# A minibinder at the surface of a B12-binding domain

The target was a B12-binding domain-containing protein from Bacillales, possibly a single domain of it. Its site spanned several helices and adjoining loops, mixing aliphatic and aromatic side chains with charged groups and accessible backbone.

Target sequence: MQQAEILASLLLEGNSVKVWENIQKHPELSRIEVYQNLITPAMQHIGHLWETNQITVADEHLATATCDFVLSKLAYQSEKRQSSQKAMFLCLDGEQHYIGLKMVNSLFEEHGWETKYFGPSLPLEYALKTAKDWKPSVIGLSVTIVYHLPKLKEYAEAFAKLPHKPAVILGGRLAGKYDLLPYCSDRTVILKDLPETKKWLQNYEAGGQQNAIF

Starting binder, 68 residues: SDNELLKKAMKFIEKYGAEELIELFKKNPSELRDLVRDFAEENGVDDEDIVEYILYDFAIATYAHSLV

Backbone model:
């Protein structure tokens, strides 16, 4: 709690140097632990401050942009193990909440996957074209906004029809809070947080590609 | 419960259309509040819970990017 509030304060200053230095005070933490124990709680605290009118939209945006930069720096490594596995990550058309998805993309990169991270608001037509051409083994989706749930169903059903049969993983604020099965396909795996995502990824790698997941 | 609240919120959104509701929220959020309150009364939902729920969802959709 206090560490998250300290990091949130630095993010709100827009001071990426101090944010980085604060994170580096925890060299014992793995990347997923930095994400789960520092970054996520700090961003959730910032969201709470916005909810309660303690900060403005401008403050919230500056903190998000600062976080985005720091996440890119955390994920950068000069040498990565190469893998034959490919994953693509996108937010639904109109969905702007991408920070959690960026962290998931980073975890796949850490495991040696080749990734395409499209960020926010990728229309289905373009997502399908990439998936058909590039044939990723995994497609990662994020949903945060309730009124995007019909669109989630559309995406999930469309990806389920792809001939190469990718696994579809789903996260985001709503996935951690609600039963989203009605908005998914039989190939969709709902992952409620980063530890669940890492466990799924490790099992996927050990058992090879999964064909159907409820 | 949270899942029942979600189901009722989705019913509201389906009834009025997400695009129309977003435009209403941006133009006059007090009108959206009144519309949600009317819907809650018709459907026997605690009207303050669903009003807060829907207004929050539209506010974060419109303004906030920090949620993870």
């Amino acid at each position: 709690m206090q560490q998250a509030e300290i990091l949130a304060s630095l993010l709100l200053e827009g001071n990426s140097v101090k944010v980085w230095e604060n994170i580096q005070k925890h060299p014992e933490l793995s990347r997923i632990e930095v994400y789960q124990n520092l970054i996520t709680p700090a961003m959730q605290h910032i969201g709470h401050l916005w909810e309660t009118n303690q900060i403005t939209v401008a403050d919230e945006h500056l903190a998000t942009a600062t976080c985005d930069f720091v996440l890119s720096k955390l994920a950068y490594q000069s040498e990565k193990r190469q893998s034959s596995q490919k994953a693509m990550f996108l937010c639904l058309d109109g969905e702007q909440h991408y920070i959690g998805l960026k962290m998931v993309n980073s975890l796949f990169e850490e495991h040696g996957w080749e990734t395409k991270y499209f960020g926010p608001s990728l229309p289905l037509e373009y997502a399908l074209k990439t998936a058909k051409d590039w044939k990723p083994s995994v497609i990662g989706l994020s949903v945060t906004i309730v009124y995007h749930l019909p669109k989630l169903k559309e995406y999930a059903e469309a990806f389920a029809k792809l001939p190469h049969k990718p696994a579809v993983i789903l996260g985001g604020r709503l996935a951690g809070k609600y039963d989203l099965l009605p908005y998914c396909s039989d190939r969709t795996v709902i992952l409620k947080d980063l530890p669940e995502t890492k466990k799924w990824l490790q099992n996927y790698e050990a058992g090879g590609q999964q064909n159907a997941i409820f | 419960s949270d899942n029942e609240l979600l189901k009722k919120a989705m019913k509201f959104i389906e009834k009025y259309g997400a695009e129309e509701l977003i435009e209403l929220f941006k133009k006059n959020p007090s009108e959206l509040r009144d519309l949600v309150r009317d819907f809650a009364e018709e459907n026997g939902v605690d009207d303050e819970d669903i009003v807060e729920y829907i207004l929050y969802d539209f506010a974060i959709a419109t303004y906030a990017h920090s949620l993870v």

All structures and binding effects described here were predicted, and none was measured.

Binder helix 1 lay against target V146, Y147, L149 and Y178. Helix 4 ran from that patch past target I145 to W50, and the binder's terminal loop reached target E60, H97 and T40. Each design carried replacements made on the template, meaning the best design up to that point.

## Helix 4 and the terminal loop

Predicted binding under D57W+A61I was severely impaired. Binder D57 had hydrogen-bonded to the backbone of target V146 and formed a salt bridge with R173, while binder A61 sat against target I145 and Y147. The variant could not be placed reliably, so crowding and lost polar contacts were only plausible explanations.

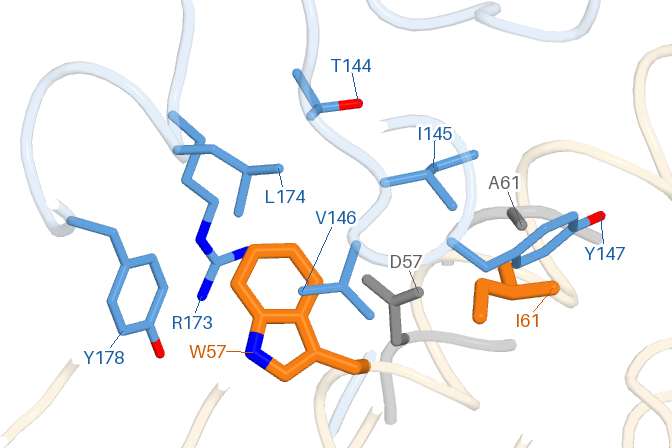
D57W+A61I near target I145, V146, Y147 and R173, with old side chains gray, new ones orange and target residues blue. Throughout, dashed lines are the polar contacts of just the one model drawn; the text follows the consensus of the predictions, so the two can differ.

For Y53W+D57S, the computed strength of binding shrank. Binder Y53 had rested on target V146 and Y178, hydrogen-bonding to the latter. No dependable model of the complex emerged, but tryptophan may have fitted poorly, and serine lacked the charge for the salt bridge made by binder D57.

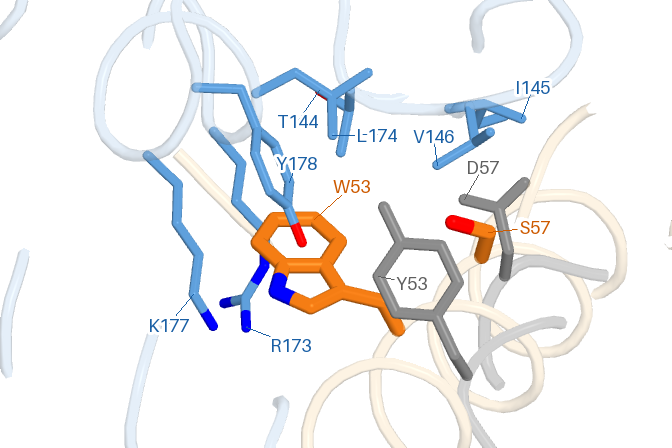
Y53W+D57S beside target V146, R173 and Y178.

The predicted consequence of V68T was weakened binding. The binder's last residue had touched target T40, I99 and M103. Threonine exchanged a methyl group for a hydroxyl, perhaps unwelcome in these largely nonpolar surroundings, although the variant's placement was uncertain. The starting design remained the template.

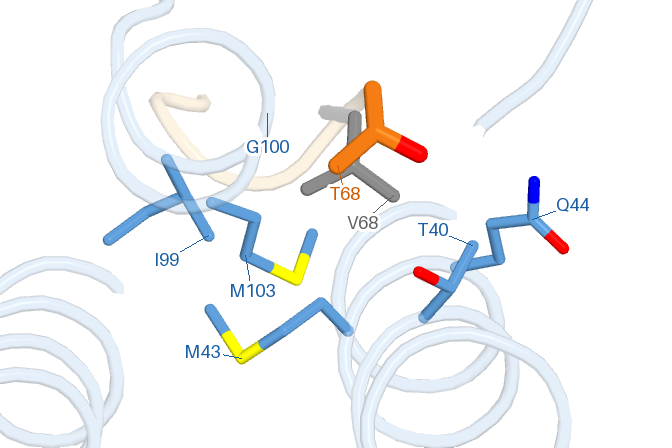
V68T among target T40, M43, I99 and M103.

The Y53F+L67V variant showed improved binding in the model and became the template. Binder F53 still lay on target V146 and Y178, without the hydrogen bond. Binder V67 retained target H97 and T144 and added R173. Elsewhere, binder I60 also gained target R173, while binder V68 lost target I99. Neither replacement could be credited alone.

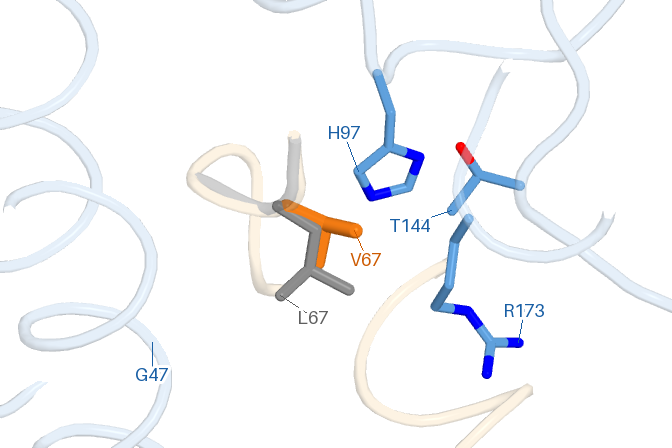
L67V near target H97, T144 and R173.

## Around target W50, E51 and D179

A59M+I60K was worth a look, because it greatly impaired predicted binding. Binder A59 had only grazed target W50, and methionine found no lasting contact. Binder I60 had nestled against target W50, I145 and R173, with its backbone hydrogen-bonded to H97. Lysine kept only W50 of these, turning toward target E51 and N53. Giving up that nonpolar seat probably contributed to the loss.

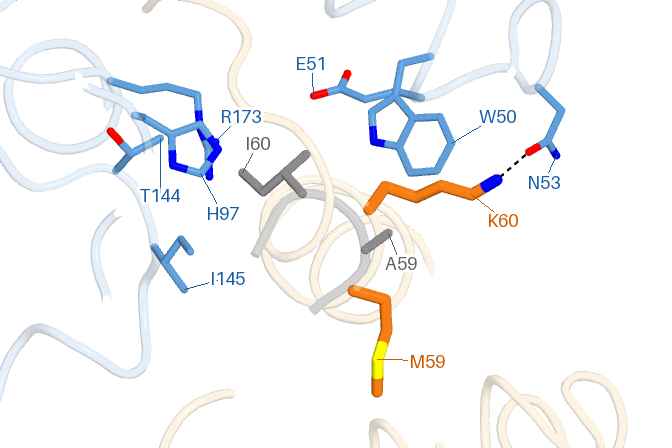
A59M+I60K with target W50, E51, N53, H97 and I145.

Benchmarked against the template, N3E+Y56V ranked lower for predicted binding. Binder E3 kept the hydrogen bond to the backbone of target D179 but brought two negative charges together. Binder V56 lost the tyrosine's hydrogen bond to target E51 and scarcely reached that residue. Either change could have been costly.

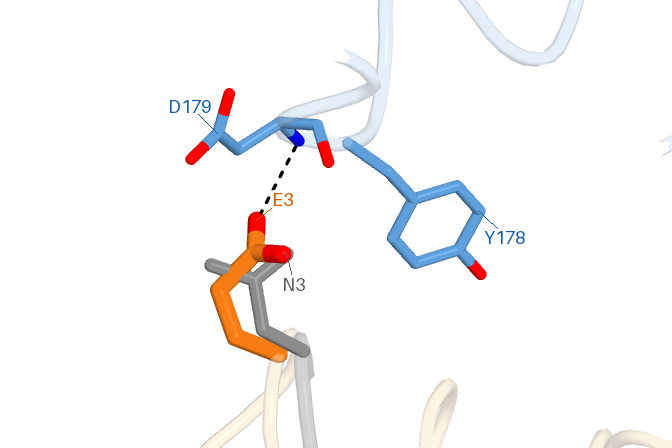
N3E beside target Y178 and D179.

Modelled binding under I60W was impaired. The tryptophan kept target W50 and the backbone hydrogen bond to H97, and added contact with G47 and a hydrogen bond to E51. However, it left target I145 and R173, suggesting that the compact, branched isoleucine fitted between W50 and I145 better than a broad ring.

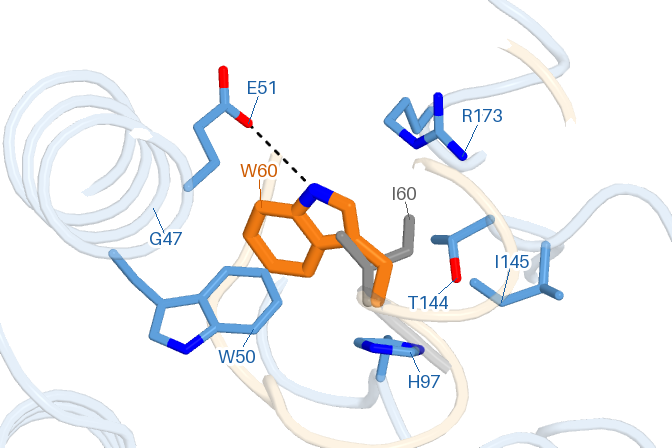
I60W among target G47, W50, E51 and I145.

## Helices 1 and 4, from target Y147 to W50

For I13Y, the predicted strength of binding grew, and the replacement joined the template. Binder I13 had touched only target Y147, whereas tyrosine covered V146 too. Binder D57 also exchanged its salt bridge with target R173 for a hydrogen bond to the backbone of Y147. Broader packing, that rearrangement or both may have explained the gain.

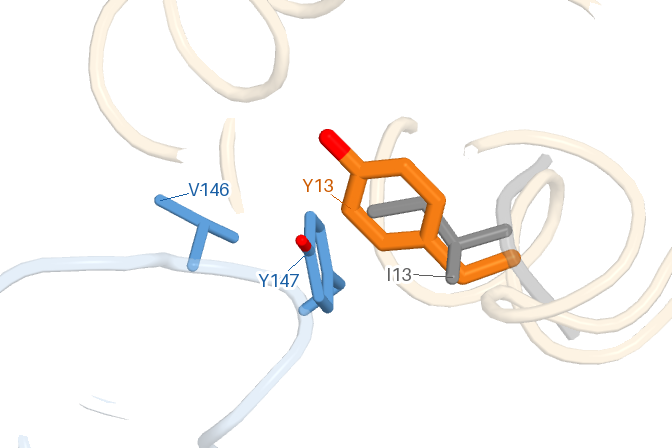
I13Y against target V146 and Y147.

The computed consequence of A64S was essentially preserved binding. Serine kept the alanine's contact with target W50 and its backbone hydrogen bond to H97, and added a hydrogen bond to target E60. That bond may only have repaid the cost of taking polar groups out of water. The template retained alanine.

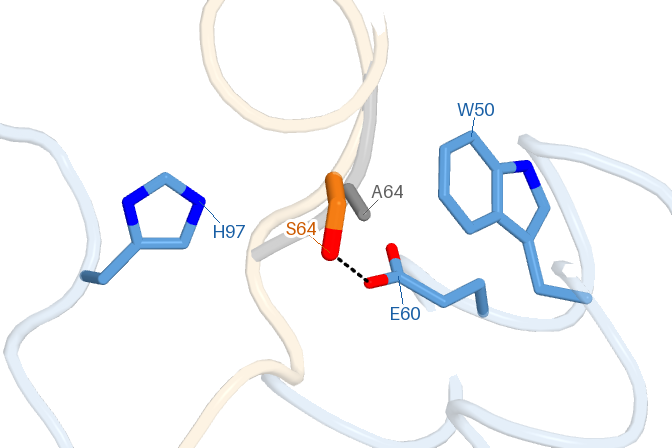
A64S with target W50, E60 and H97.

The Y63L variant showed roughly unchanged predicted binding and was not carried forward. Binder Y63 had covered target W50 and V57. Leucine held on to W50, lost V57 and hydrogen-bonded through its backbone to target H61. An aromatic ring therefore seemed dispensable here.

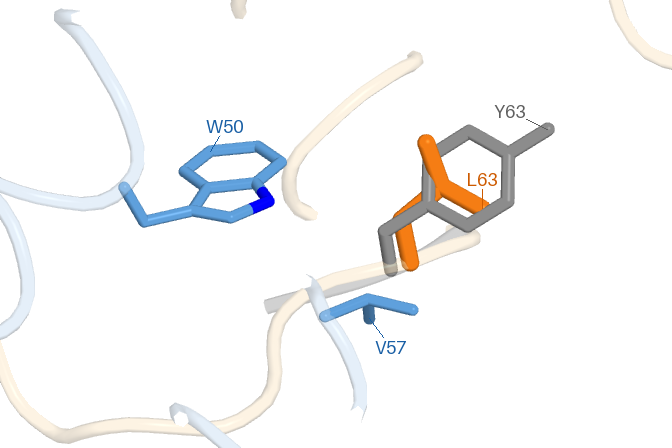
Y63L beside target W50 and V57.

M10L deserved a look, because it hardly moved predicted binding. Leucine retained the methionine's contacts with target V146, L149 and Y183 and lost only P150, suggesting that this patch accepted either aliphatic side chain. Methionine stayed in the template.

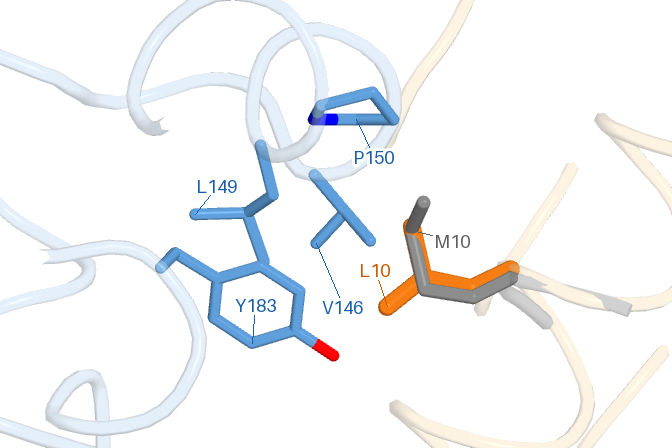
M10L among target V146, L149, P150 and Y183.

Compared with the template, D57L+I60Y ranked far lower for predicted binding. A leucine side chain could not reproduce the hydrogen bonds from binder D57 to the backbone of target V146 and Y147. Tyrosine, meanwhile, put a ring where isoleucine had met target W50 and I145. Without a trustworthy bound structure, both explanations remained inferences.

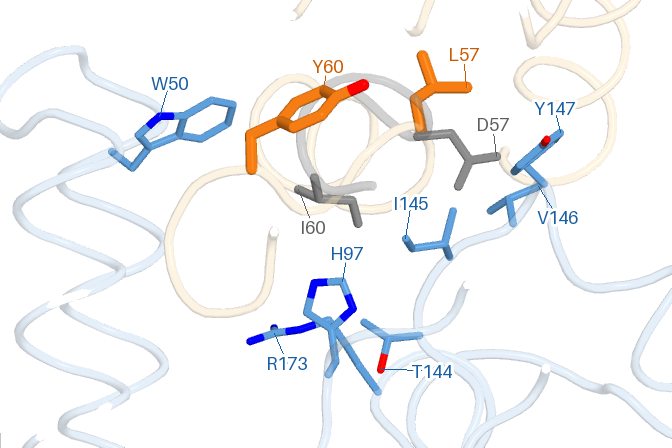
D57L+I60Y near target W50, I145, V146 and Y147.

Expected binding under Y13L+F53Y was greatly impaired. Binder L13 still touched target V146 and Y147, and binder Y53 regained its hydrogen bond to target Y178. However, binder D57 traded its bond to the target Y147 backbone for the R173 salt bridge, and binder I60 lost target W50. These indirect shifts may have mattered more than the local contacts.

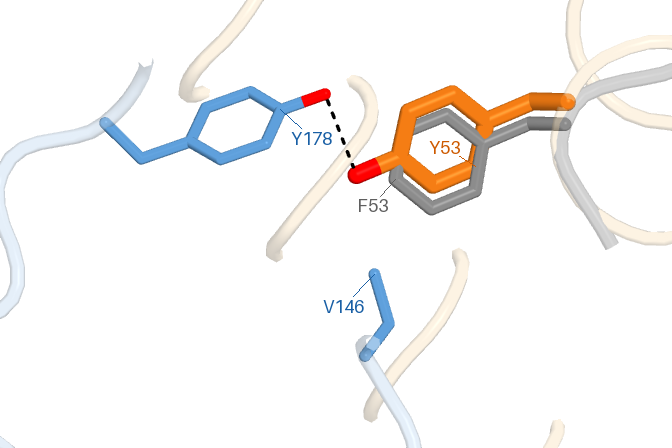
F53Y against target V146 and Y178.

## The terminal loop and helix 2

For H65K, the modelled strength of binding grew, and lysine entered the template. Like histidine, it lay against target H61 and T64 and hydrogen-bonded through its backbone to target E60. Elsewhere, binder N3 gained contact with target D179, and binder V68 with target T40 and Q44. A positive charge near target E60 might have helped, but no salt bridge appeared.

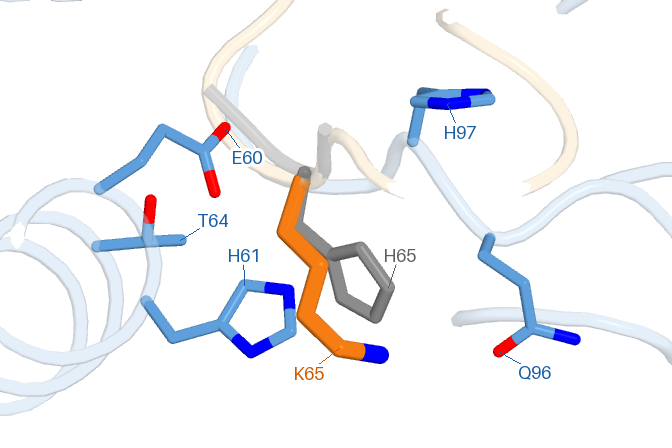
H65K near target E60, H61 and T64.

The predicted consequence of E19K+I22L was strengthened binding, and both replacements were carried forward. Binder position 19 had no persistent target contact before or after, and binder L22 merely brushed target Y147, where isoleucine had packed. The contacts did not explain the gain.

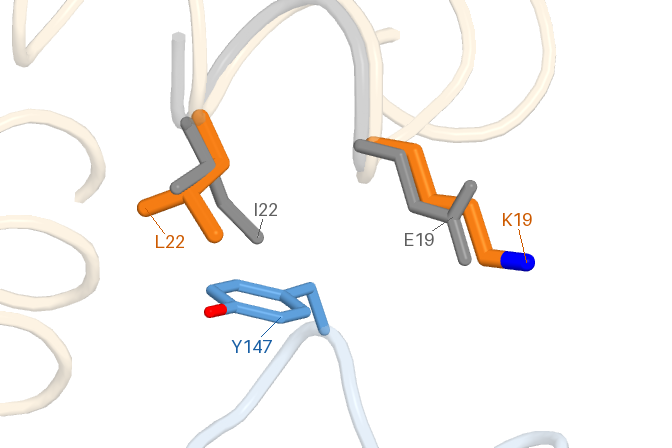
E19K+I22L with target Y147.

## Around target V146 and Y147

The Y13F+F58Y variant showed sharply reduced binding in the prediction. Binder F13 still covered target V146 and Y147, and binder Y58 still met target Y147, while binder D57 recovered its salt bridge to target R173. One ring lost a hydroxyl and the other gained one, but the contacts did not reveal which mattered.

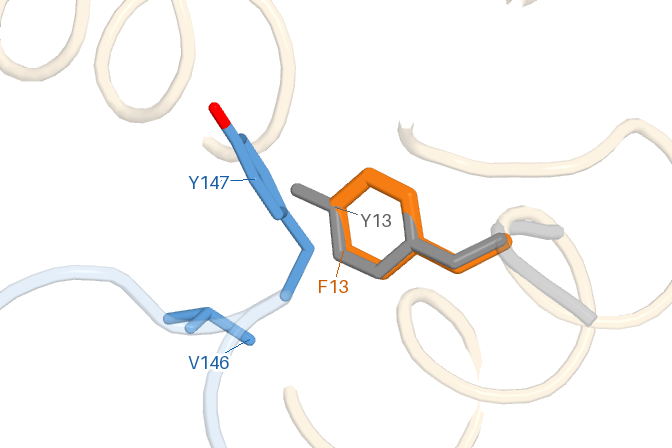
Y13F beside target V146 and Y147.

D57E+Y63H merited a look, because it severely impaired computed binding. Glutamate, one methylene longer, paired with target R173 and kept the bond to the V146 backbone, but lost I145 and the bond to Y147. Binder H63 retained target W50 and V57 but lost the backbone hydrogen bond to target H61. Conserving charge thus did not conserve the aspartate's contacts, although histidine may have shared the blame.

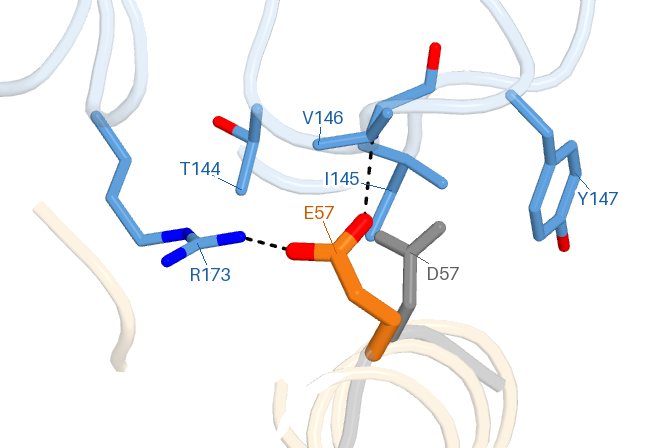
D57E among target I145, V146, Y147 and R173.

Set against the template, M10N+Y13F ranked far lower for predicted binding. Binder N10 hydrogen-bonded to target Y183 but gave up the methionine's packing on V146, L149 and P150, probably a poor exchange. Binder F13 kept the tyrosine's partners, yet its missing hydroxyl could also have contributed. Once again, binder D57 paired with target R173.

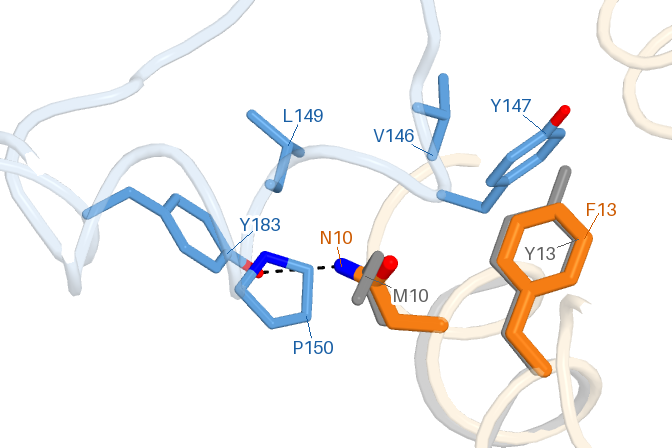
M10N+Y13F with target V146, Y147, L149, P150 and Y183.

## The interface as a whole

The best design was the template produced by E19K+I22L. It carried I13Y+E19K+I22L+Y53F+H65K+L67V, had a confidently modelled interface and ranked far above the start for predicted binding.

Final sequence: SDNELLKKAMKFYEKYGAKELLELFKKNPSELRDLVRDFAEENGVDDEDIVEFILYDFAIATYAKSVV

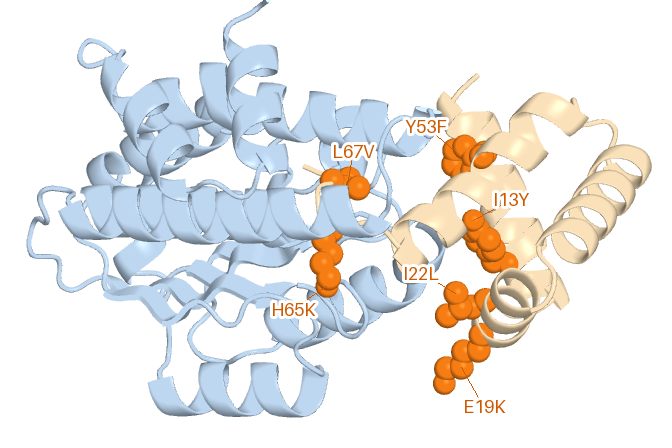
The final complex, with the target pale blue, the binder pale orange and side chains that differ from the start as orange spheres.

The predictions favored broad nonpolar cover over target I145, V146, Y147 and L149. On the binder, that meant methionine or leucine at 10, tyrosine at 13 and isoleucine at 60, which also reached target W50, supported by L6, F53, F58 and a small A61. Amid this packing, they favored aspartate at binder position 57, hydrogen-bonded to the target backbone. In the binder's terminal loop, they preferred lysine to histidine at 65 and valine to threonine at 68, while positions 63 and 64 tolerated leucine and serine, respectively.

They argued against tryptophan at binder position 60. Less certainly, since these replacements came in pairs, they disfavored lysine or tyrosine there, replacing binder D57 or Y13, a polar residue at 10, and an acid beside target D179. An extra hydrogen bond, or a salt bridge to target R173, was no reliable sign of better predicted binding, especially when it came at the expense of packing.